Client: The target is a bacterial type II toxin-antitoxin system toxin of the RelE/ParE family, and the binder is a nanobody.

Target sequence: MNYTIEYYSEEVRLEVDQLPMGMRVRYQHLVERMEIYGSNLGEPHTSPFGDGLFELRIKGSDGIARVFYCTLTGKRIVMLHSFIKKTQKTPSAERKKAETRMKEVKHGW

Starting nanobody: QLQLVESGGGLVQAGGSMRLSCAASRNVSKMLRGWHRQAPGKQRELVAKIVGGVPFYADSVKGRFTISRDNTKNTVYLQMNSLKVEDTAVYYCAAYDFRTEEDYWGQGTQVTVSS

Predicted complex (target, then binder):
């Protein structure tokens, strides 16, 4: 296994599991590619935000699910926050939640 | 004020298992939690840490130790399997509050692994 997919919390894992079935199947395929090729699958699937923060986009027939994730050393990819977008703009609150969680999981000690 | 209390240490034979617990006196669900250890004559080292559901392990314990938590009990655990003599140390529970940027430490619990 080249890369490992982890979840910030059980709630984040459940949010993804509750996606509409078509989106969930696409999510699984994209995650399988990330496990092989790494965190940056390129547009239109992933968008980098700097500092290792990424957004995975899962397009369905009537909407887009978005999953924020980050990278950690040791080929680890952590899913931080997910939501279904009803508009083209990512709400600042969703991004801020992901950024906060990224800062936490990357904290040294 | 936050108090951390470790339990579960003691004497164990090499190859054995042991589980440490660390109970906090109040809600710590939003904090970094971890275990450090200090062997005789050595510096204290990080063993494992967890934020949310995301664990990290020192290379020396990967695959043998598991950190977990139960936030309903304000408790973090360290499951230690396949113990080696070199795991002998005082194990310290720690928490870090991201909001106040303050560290909290327990008093430590001795783990002794005999050959």
């Amino acid at each position: 296994m080249n890369y490992t997919i982890e979840y910030y919390s059980e709630e984040v894992r459940l949010e993804v599991d509750q996606l509409p079935m078509g989106m969930r199947v696409r999510y699984q395929h994209l995650v399988e590619r990330m496990e092989i090729y790494g965190s940056n699958l390129g547009e239109p699937h992933t968008s980098p935000f700097g500092d290792g923060l990424f957004e995975l986009r899962i397009k369905g027939s009537d909407g887009i699910a978005r999953v924020f994730y980050c990278t950690l050393t040791g080929k680890r990819i952590v899913m931080l926050h997910s939501f279904i977008k009803k508009t083209q703009k990512t709400p600042s609150a969703e991004r801020k939640k992901a950024e906060t969680r990224m800062k936490e999981v990357k904290h040294g000690w | 004020q936050l108090q951390l209390v470790e339990s579960g240490g003691g004497l164990v034979q090499a190859g054995g298992s042991m589980r440490l617990s660390c109970a906090a006196s109040r809600n710590v669900s939003k904090m970094l939690r971890g275990w450090h250890r200090q062997a005789p004559g050595k510096q204290r080292e990080l063993v494992a840490k967890i934020v949310g559901g995301v664990p990290f392990y020192a290379d020396s314990v990967k695959g043998r130790f598991t950190i977990s938590r139960d936030n309903t009990k304000n408790t973090v655990y360290l499951q230690m399997n396949s113990l080696k003599v070199e795991d002998t140390a005082v194990y310290y529970c720690a928490a870090y509050d991201f909001r106040t940027e303050e560290d909290y430490w327990g008093q430590g619990t001795q783990v002794t692994v005999s050959s």

How does the starting design sit on the toxin?

Consultant: Every structure and outcome here comes from computer predictions of the complex, with nothing measured. Numbering is sequential along each chain, with no antibody scheme.

The nanobody gathers L32, H36, K49, A94 and Y96 around the target's terminal W109, to which its D103 makes a hydrogen bond. Target H107 meets binder L32, Y96 and F98, and its backbone accepts a hydrogen bond from K49. In CDR2, V51, V54 and F56 together cover target L72, V78, E104 and V105, while the backbones of G53 and P55 hydrogen-bond to target Y8 and R76, respectively.

Client: With that as the current lead, what does L to M at position 32 do?

Consultant: Predicted binding is about the same, so the substitution is not kept. In CDR1, methionine lies against target H107 and W109 just as leucine does, plausibly because both are nonpolar and similar in size.

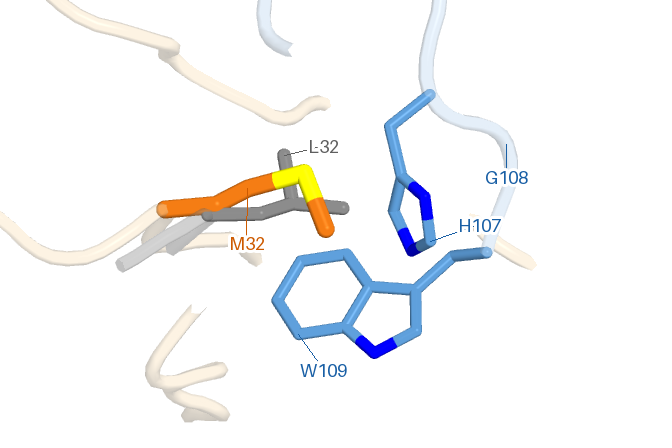
L to M at position 32, with the old side chain gray, the new one orange and target H107, G108 and W109 blue. Here and below, any dashes link polar atoms that lie close in one sampled model; the text follows the consensus of the predictions, so the two can differ.

Client: What about A to Y at position 94?

Consultant: The calculation strongly disfavors it. This CDR3 alanine rests against target W109, whereas the variant has no reliably modelled position on the toxin. A rigid aromatic ring may be hard to accommodate beside the tryptophan.

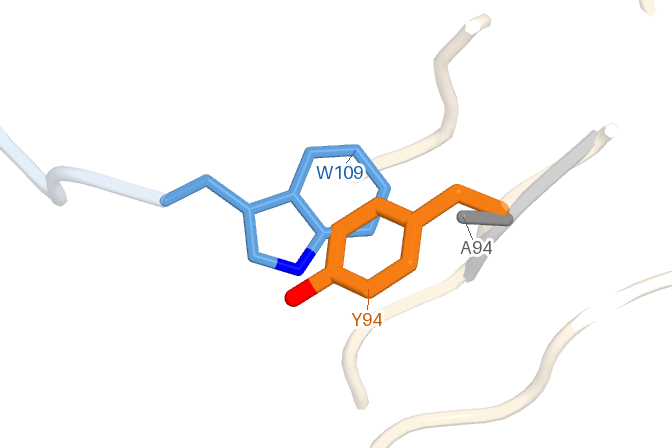
A to Y at position 94, overlaid on the earlier pose beside target W109.

Client: And L to F at position 32?

Consultant: That variant is a far poorer predicted binder. Leucine fits against target H107 and W109, but phenylalanine yields no convincing complex. Since methionine is tolerated, I suspect this spot suits a flexible chain better than a broad ring.

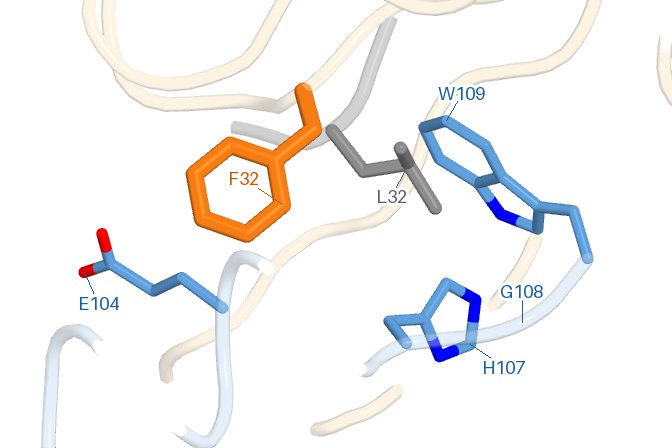
L to F at position 32, with target E104, H107, G108 and W109.

Client: How does V to L at position 54 fare?

Consultant: It is about level by the score, so valine stays. Leucine keeps this CDR2 position's contacts with target V78 and V105 and also reaches E6 and Y8. Touching more of the target brings no evident gain here.

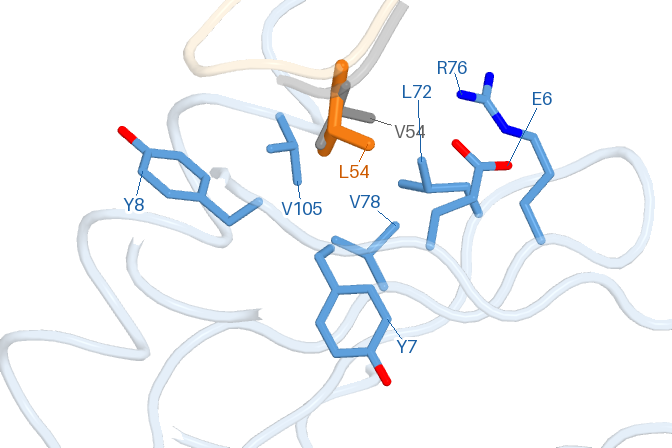
V to L at position 54, with target residues including E6, Y8, V78 and V105.

Client: What happens with M to W at position 31?

Consultant: It is predicted to diminish binding sharply. This CDR1 methionine has no consistent contact with the toxin, and the variant's placement is uncertain, so contacts do not explain the loss. Tryptophan might disturb the loop itself.

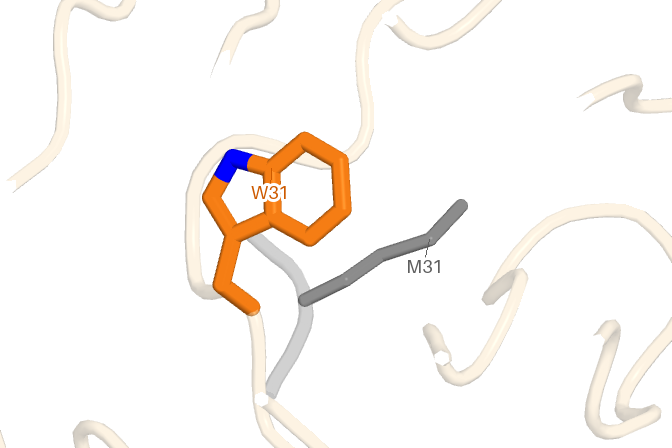
M to W at position 31, overlaid on the earlier pose, with no target residue near enough to draw.

Client: And F to I at position 56?

Consultant: The variant is inferior by the score. In CDR2, phenylalanine spans target L72 and V105, while isoleucine gives no dependable arrangement. A shorter, branched side chain may fail to bridge these two nonpolar residues, despite being hydrophobic too.

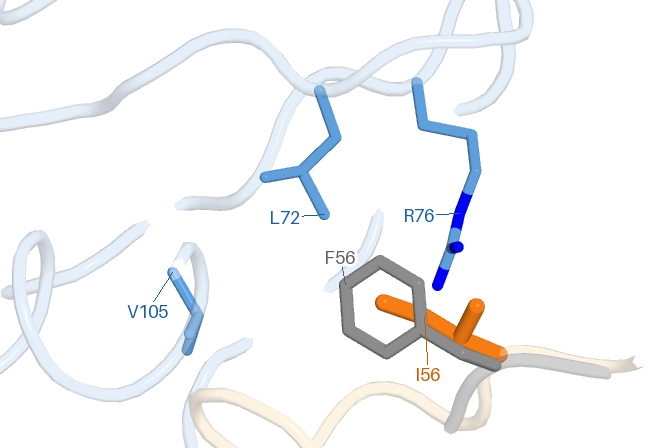
F to I at position 56, overlaid on the earlier pose near target L72, R76 and V105.

Client: Suppose G to K at position 53 comes with F to Y at position 98?

Consultant: The pair is disfavored by the calculation. In the current lead, G53 bonds backbone to backbone with target Y8, and F98 in CDR3 leans on target E104 and H107. The variant's contacts are unclear, and the effects of the added charge and hydroxyl cannot be separated.

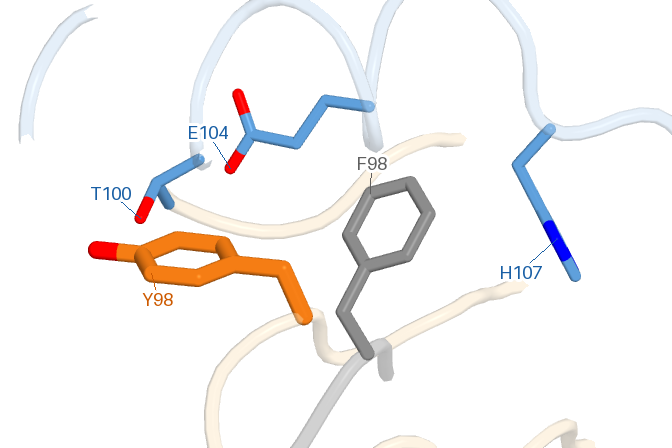
F to Y at position 98, with target T100, E104 and H107.

Client: What of V to I at position 51 plus A to M at position 94?

Consultant: Together they make a much poorer predicted binder. V51 normally touches target E104 and V105, and A94 touches W109, but the variant cannot be placed with confidence. Either substitution, or both, could upset the fit.

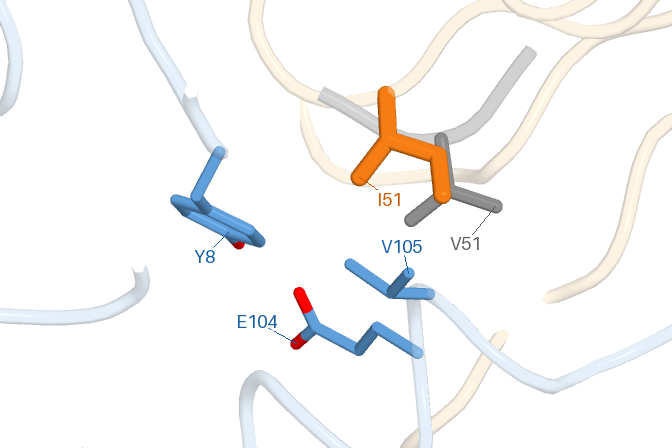
V to I at position 51, with target Y8, E104 and V105.

Client: And V to I at position 51 with F to K at position 56?

Consultant: This variant is far inferior by the score. Both original residues meet target V105, and no trustworthy complex emerges once they change. Charged lysine seems ill suited to the nonpolar patch at target L72 and V105, although isoleucine may share the blame.

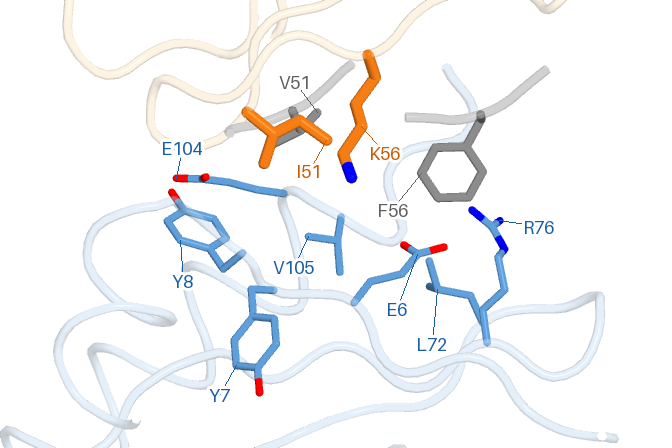
V to I at position 51 and F to K at position 56, with target residues including L72, E104 and V105.

Client: How about A to V at position 95?

Consultant: It is predicted to diminish binding. This CDR3 alanine only grazes target W109, and the valine variant has no settled placement. So faint a contact explains little, though branching might strain the base of the loop.

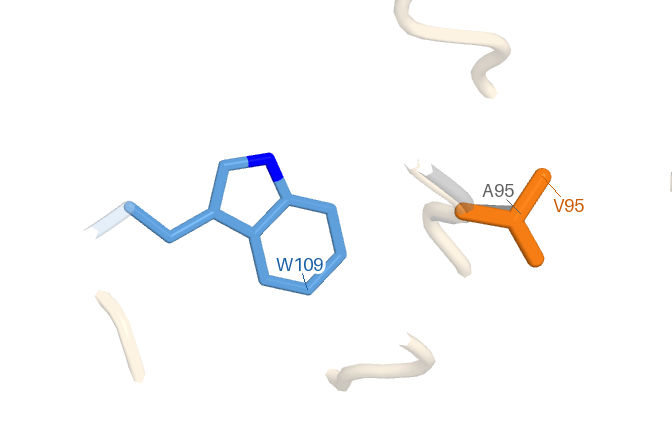
A to V at position 95, overlaid on the earlier pose near target W109.

Client: What does R to L at position 33 do?

Consultant: It is predicted to boost binding greatly, and this variant becomes the current lead. Arginine and leucine both merely brush target W109, so direct contacts do not account for the gain. Replacing a long, charged side chain with a nonpolar one may steady CDR1 and help position its neighbor, L32.

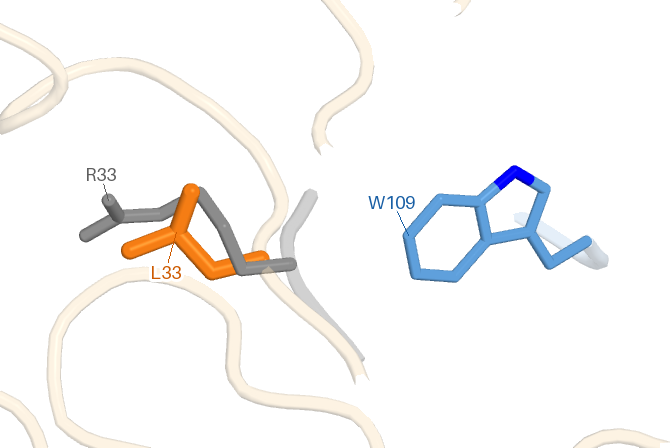
R to L at position 33, with target W109.

Client: Building on L33, what about G to M at position 34?

Consultant: The calculation disfavors it heavily. This CDR1 glycine lies at the fringe of target W109, and with methionine the binding geometry is unresolved. Having no side chain here may leave room for the target's ring.

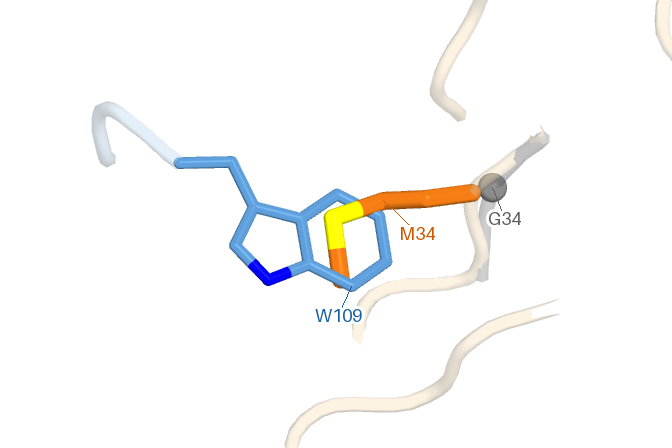
G to M at position 34, overlaid on the earlier pose beside target W109.

Client: And G to I at position 34 with G to D at position 52?

Consultant: The result is a far poorer predicted binder. G34 and G52 only skim target W109 and Y8, respectively, and the variant lacks a credible docking arrangement. Crowding at position 34 would agree with the methionine result, but the aspartate in CDR2 could also matter.

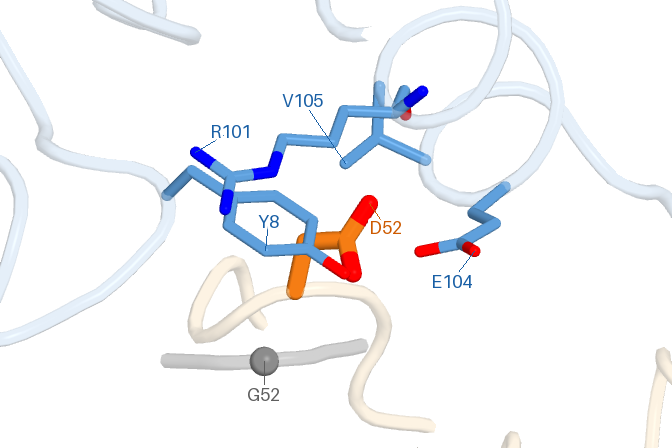
G to D at position 52, overlaid on the earlier pose near target Y8, R101, E104 and V105.

Client: What about V to P at position 51 alongside F to S at position 56?

Consultant: That combination is markedly inferior by the score. The original pair covers target L72, E104 and V105, while the new pair cannot be located reliably. Proline restricts the backbone and serine gives up a large nonpolar surface, so either could be responsible.

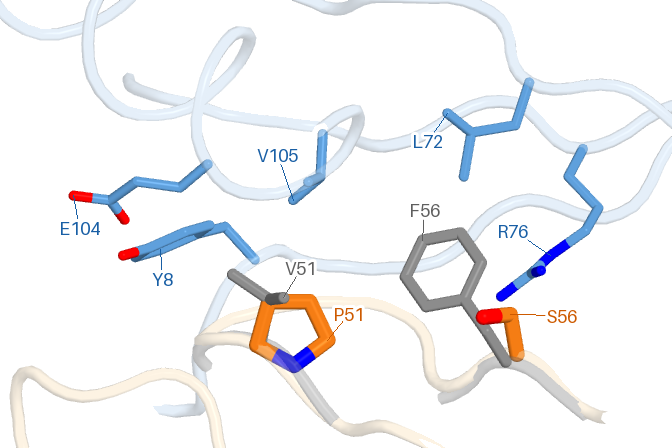
V to P at position 51 and F to S at position 56, overlaid on the earlier pose near target L72, E104 and V105.

Client: How does L to M at position 32 fare with L33 present?

Consultant: It gives a better predicted binder and is carried into the current lead. Methionine still meets target H107 and W109, as leucine does, so no new partner explains the gain. Because the same substitution is neutral beside R33, its value seems to depend on the neighboring residue.

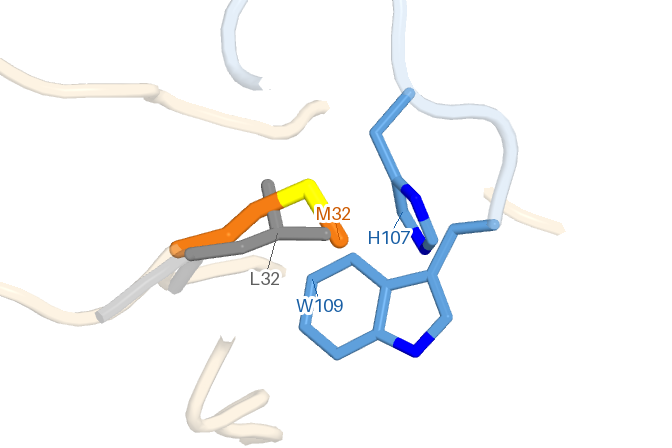
L to M at position 32, with target H107 and W109.

Client: And G to L at position 53 together with A to R at position 94?

Consultant: The pair is favored by the calculation, and both join the current lead. L53 preserves glycine's backbone hydrogen bond with target Y8 and adds contact with S9. R94 lies against target W109, as alanine does, while binder D103 loses its hydrogen bond to that tryptophan.

Neither substitution can be credited alone. Arginine's flexible chain and flat, charged tip often suit aromatic rings, and its acceptance suggests that size alone does not explain the results with tyrosine or methionine at position 94.

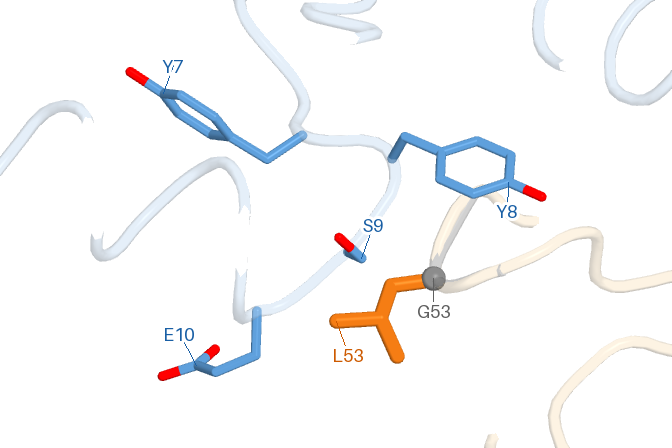
G to L at position 53, with target Y7, Y8, S9 and E10.

Client: What happens with F to H at position 98?

Consultant: It is inferior by the score, so phenylalanine stays. Histidine keeps the contact with target E104 but loses H107, and binder M32 and Y96 lose touch with H107 as well. The larger, less polar phenylalanine may hold that target residue where its other partners can reach it.

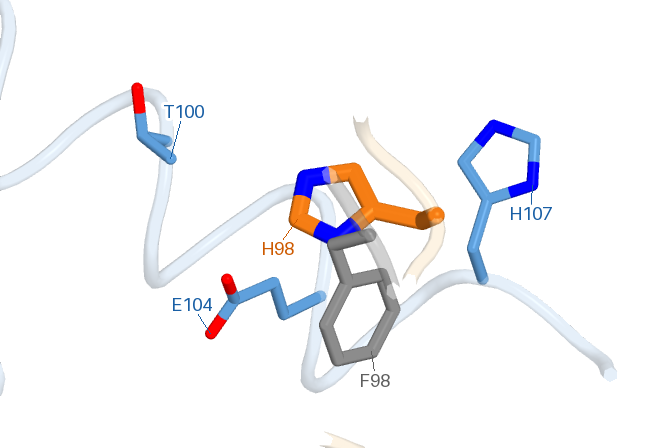
F to H at position 98, with target T100, E104 and H107.

Client: And K to T at position 49?

Consultant: That substitution is predicted to diminish binding. In CDR2, lysine bonds to the backbone of target H107 and lies along W109, whereas threonine bonds to the backbone of G108.

The target's tail appears to shift. Binder M32 trades H107 and W109 for G108, binder H36 loses W109, and binder F56 picks up G108 and W109. Lysine's reach probably helps keep the tail seated.

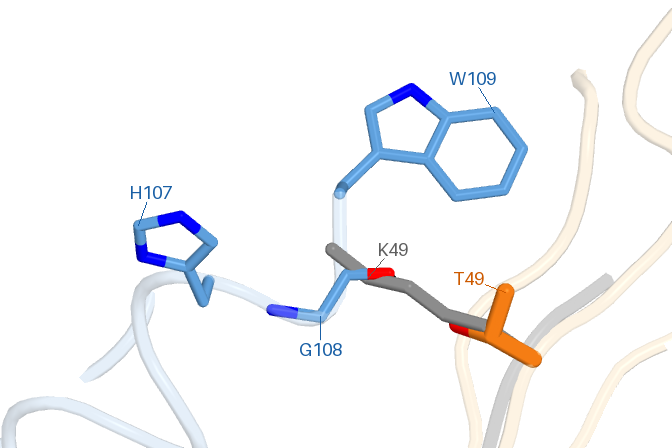
K to T at position 49, with target H107, G108 and W109.

Client: What about V to Y at position 54 with Y to M at position 96?

Consultant: The calculation strongly disfavors this variant. V54 sits against target V78 and V105, and Y96 in CDR3 against H107 and W109, but their replacements give no well-defined complex. Adding a ring at one site or removing one from the other could each be costly.

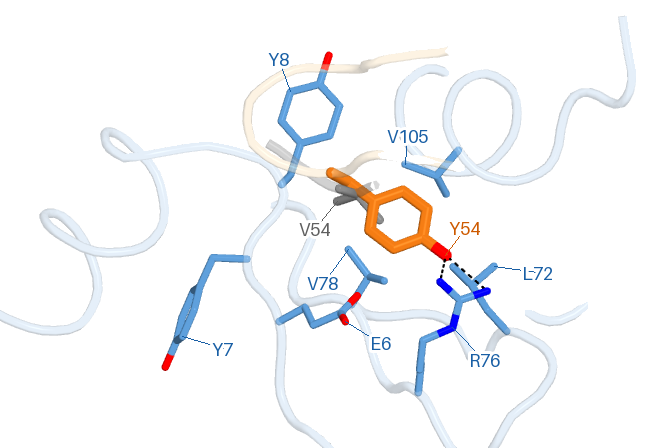
V to Y at position 54, with target residues including Y8, V78 and V105.

Client: Which design comes out best overall?

Consultant: It is the current lead, carrying L to M at position 32, R to L at position 33, G to L at position 53 and A to R at position 94. It is a far better predicted binder than the start, with a confidently modelled interface.

Final sequence: QLQLVESGGGLVQAGGSMRLSCAASRNVSKMMLGWHRQAPGKQRELVAKIVGLVPFYADSVKGRFTISRDNTKNTVYLQMNSLKVEDTAVYYCRAYDFRTEEDYWGQGTQVTVSS

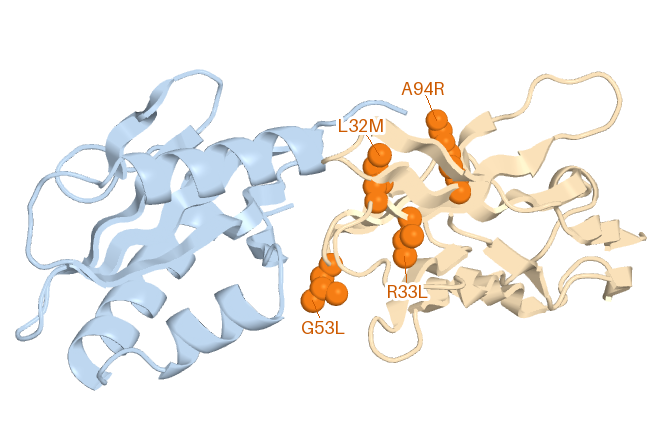
The whole final complex, with the target pale blue, the binder pale orange and side chains that differ from the start as orange spheres.

Client: So what does this target want from a binder?

Consultant: The predictions favor enclosing the target's tail, H107 to W109. On the binder, that means flexible, nonpolar M32, a long K49 that reaches the tail's backbone, and the rings of H36, Y96 and F98. Leucine is strongly preferred to arginine at position 33, despite scarcely meeting the target.

They also favor hydrophobic cover for target L72, V78 and V105, supplied by V51, valine or leucine at position 54, and aromatic F56. Backbone hydrogen bonds from positions 53 and 55 to target Y8 and R76 complete that patch. L53 and R94 are supported only as a pair.

The calculations argue against aromatic rings at positions 31, 32 and 94, added bulk at positions 34 and 95, a short side chain at position 49, and smaller or more polar replacements for F56 and F98.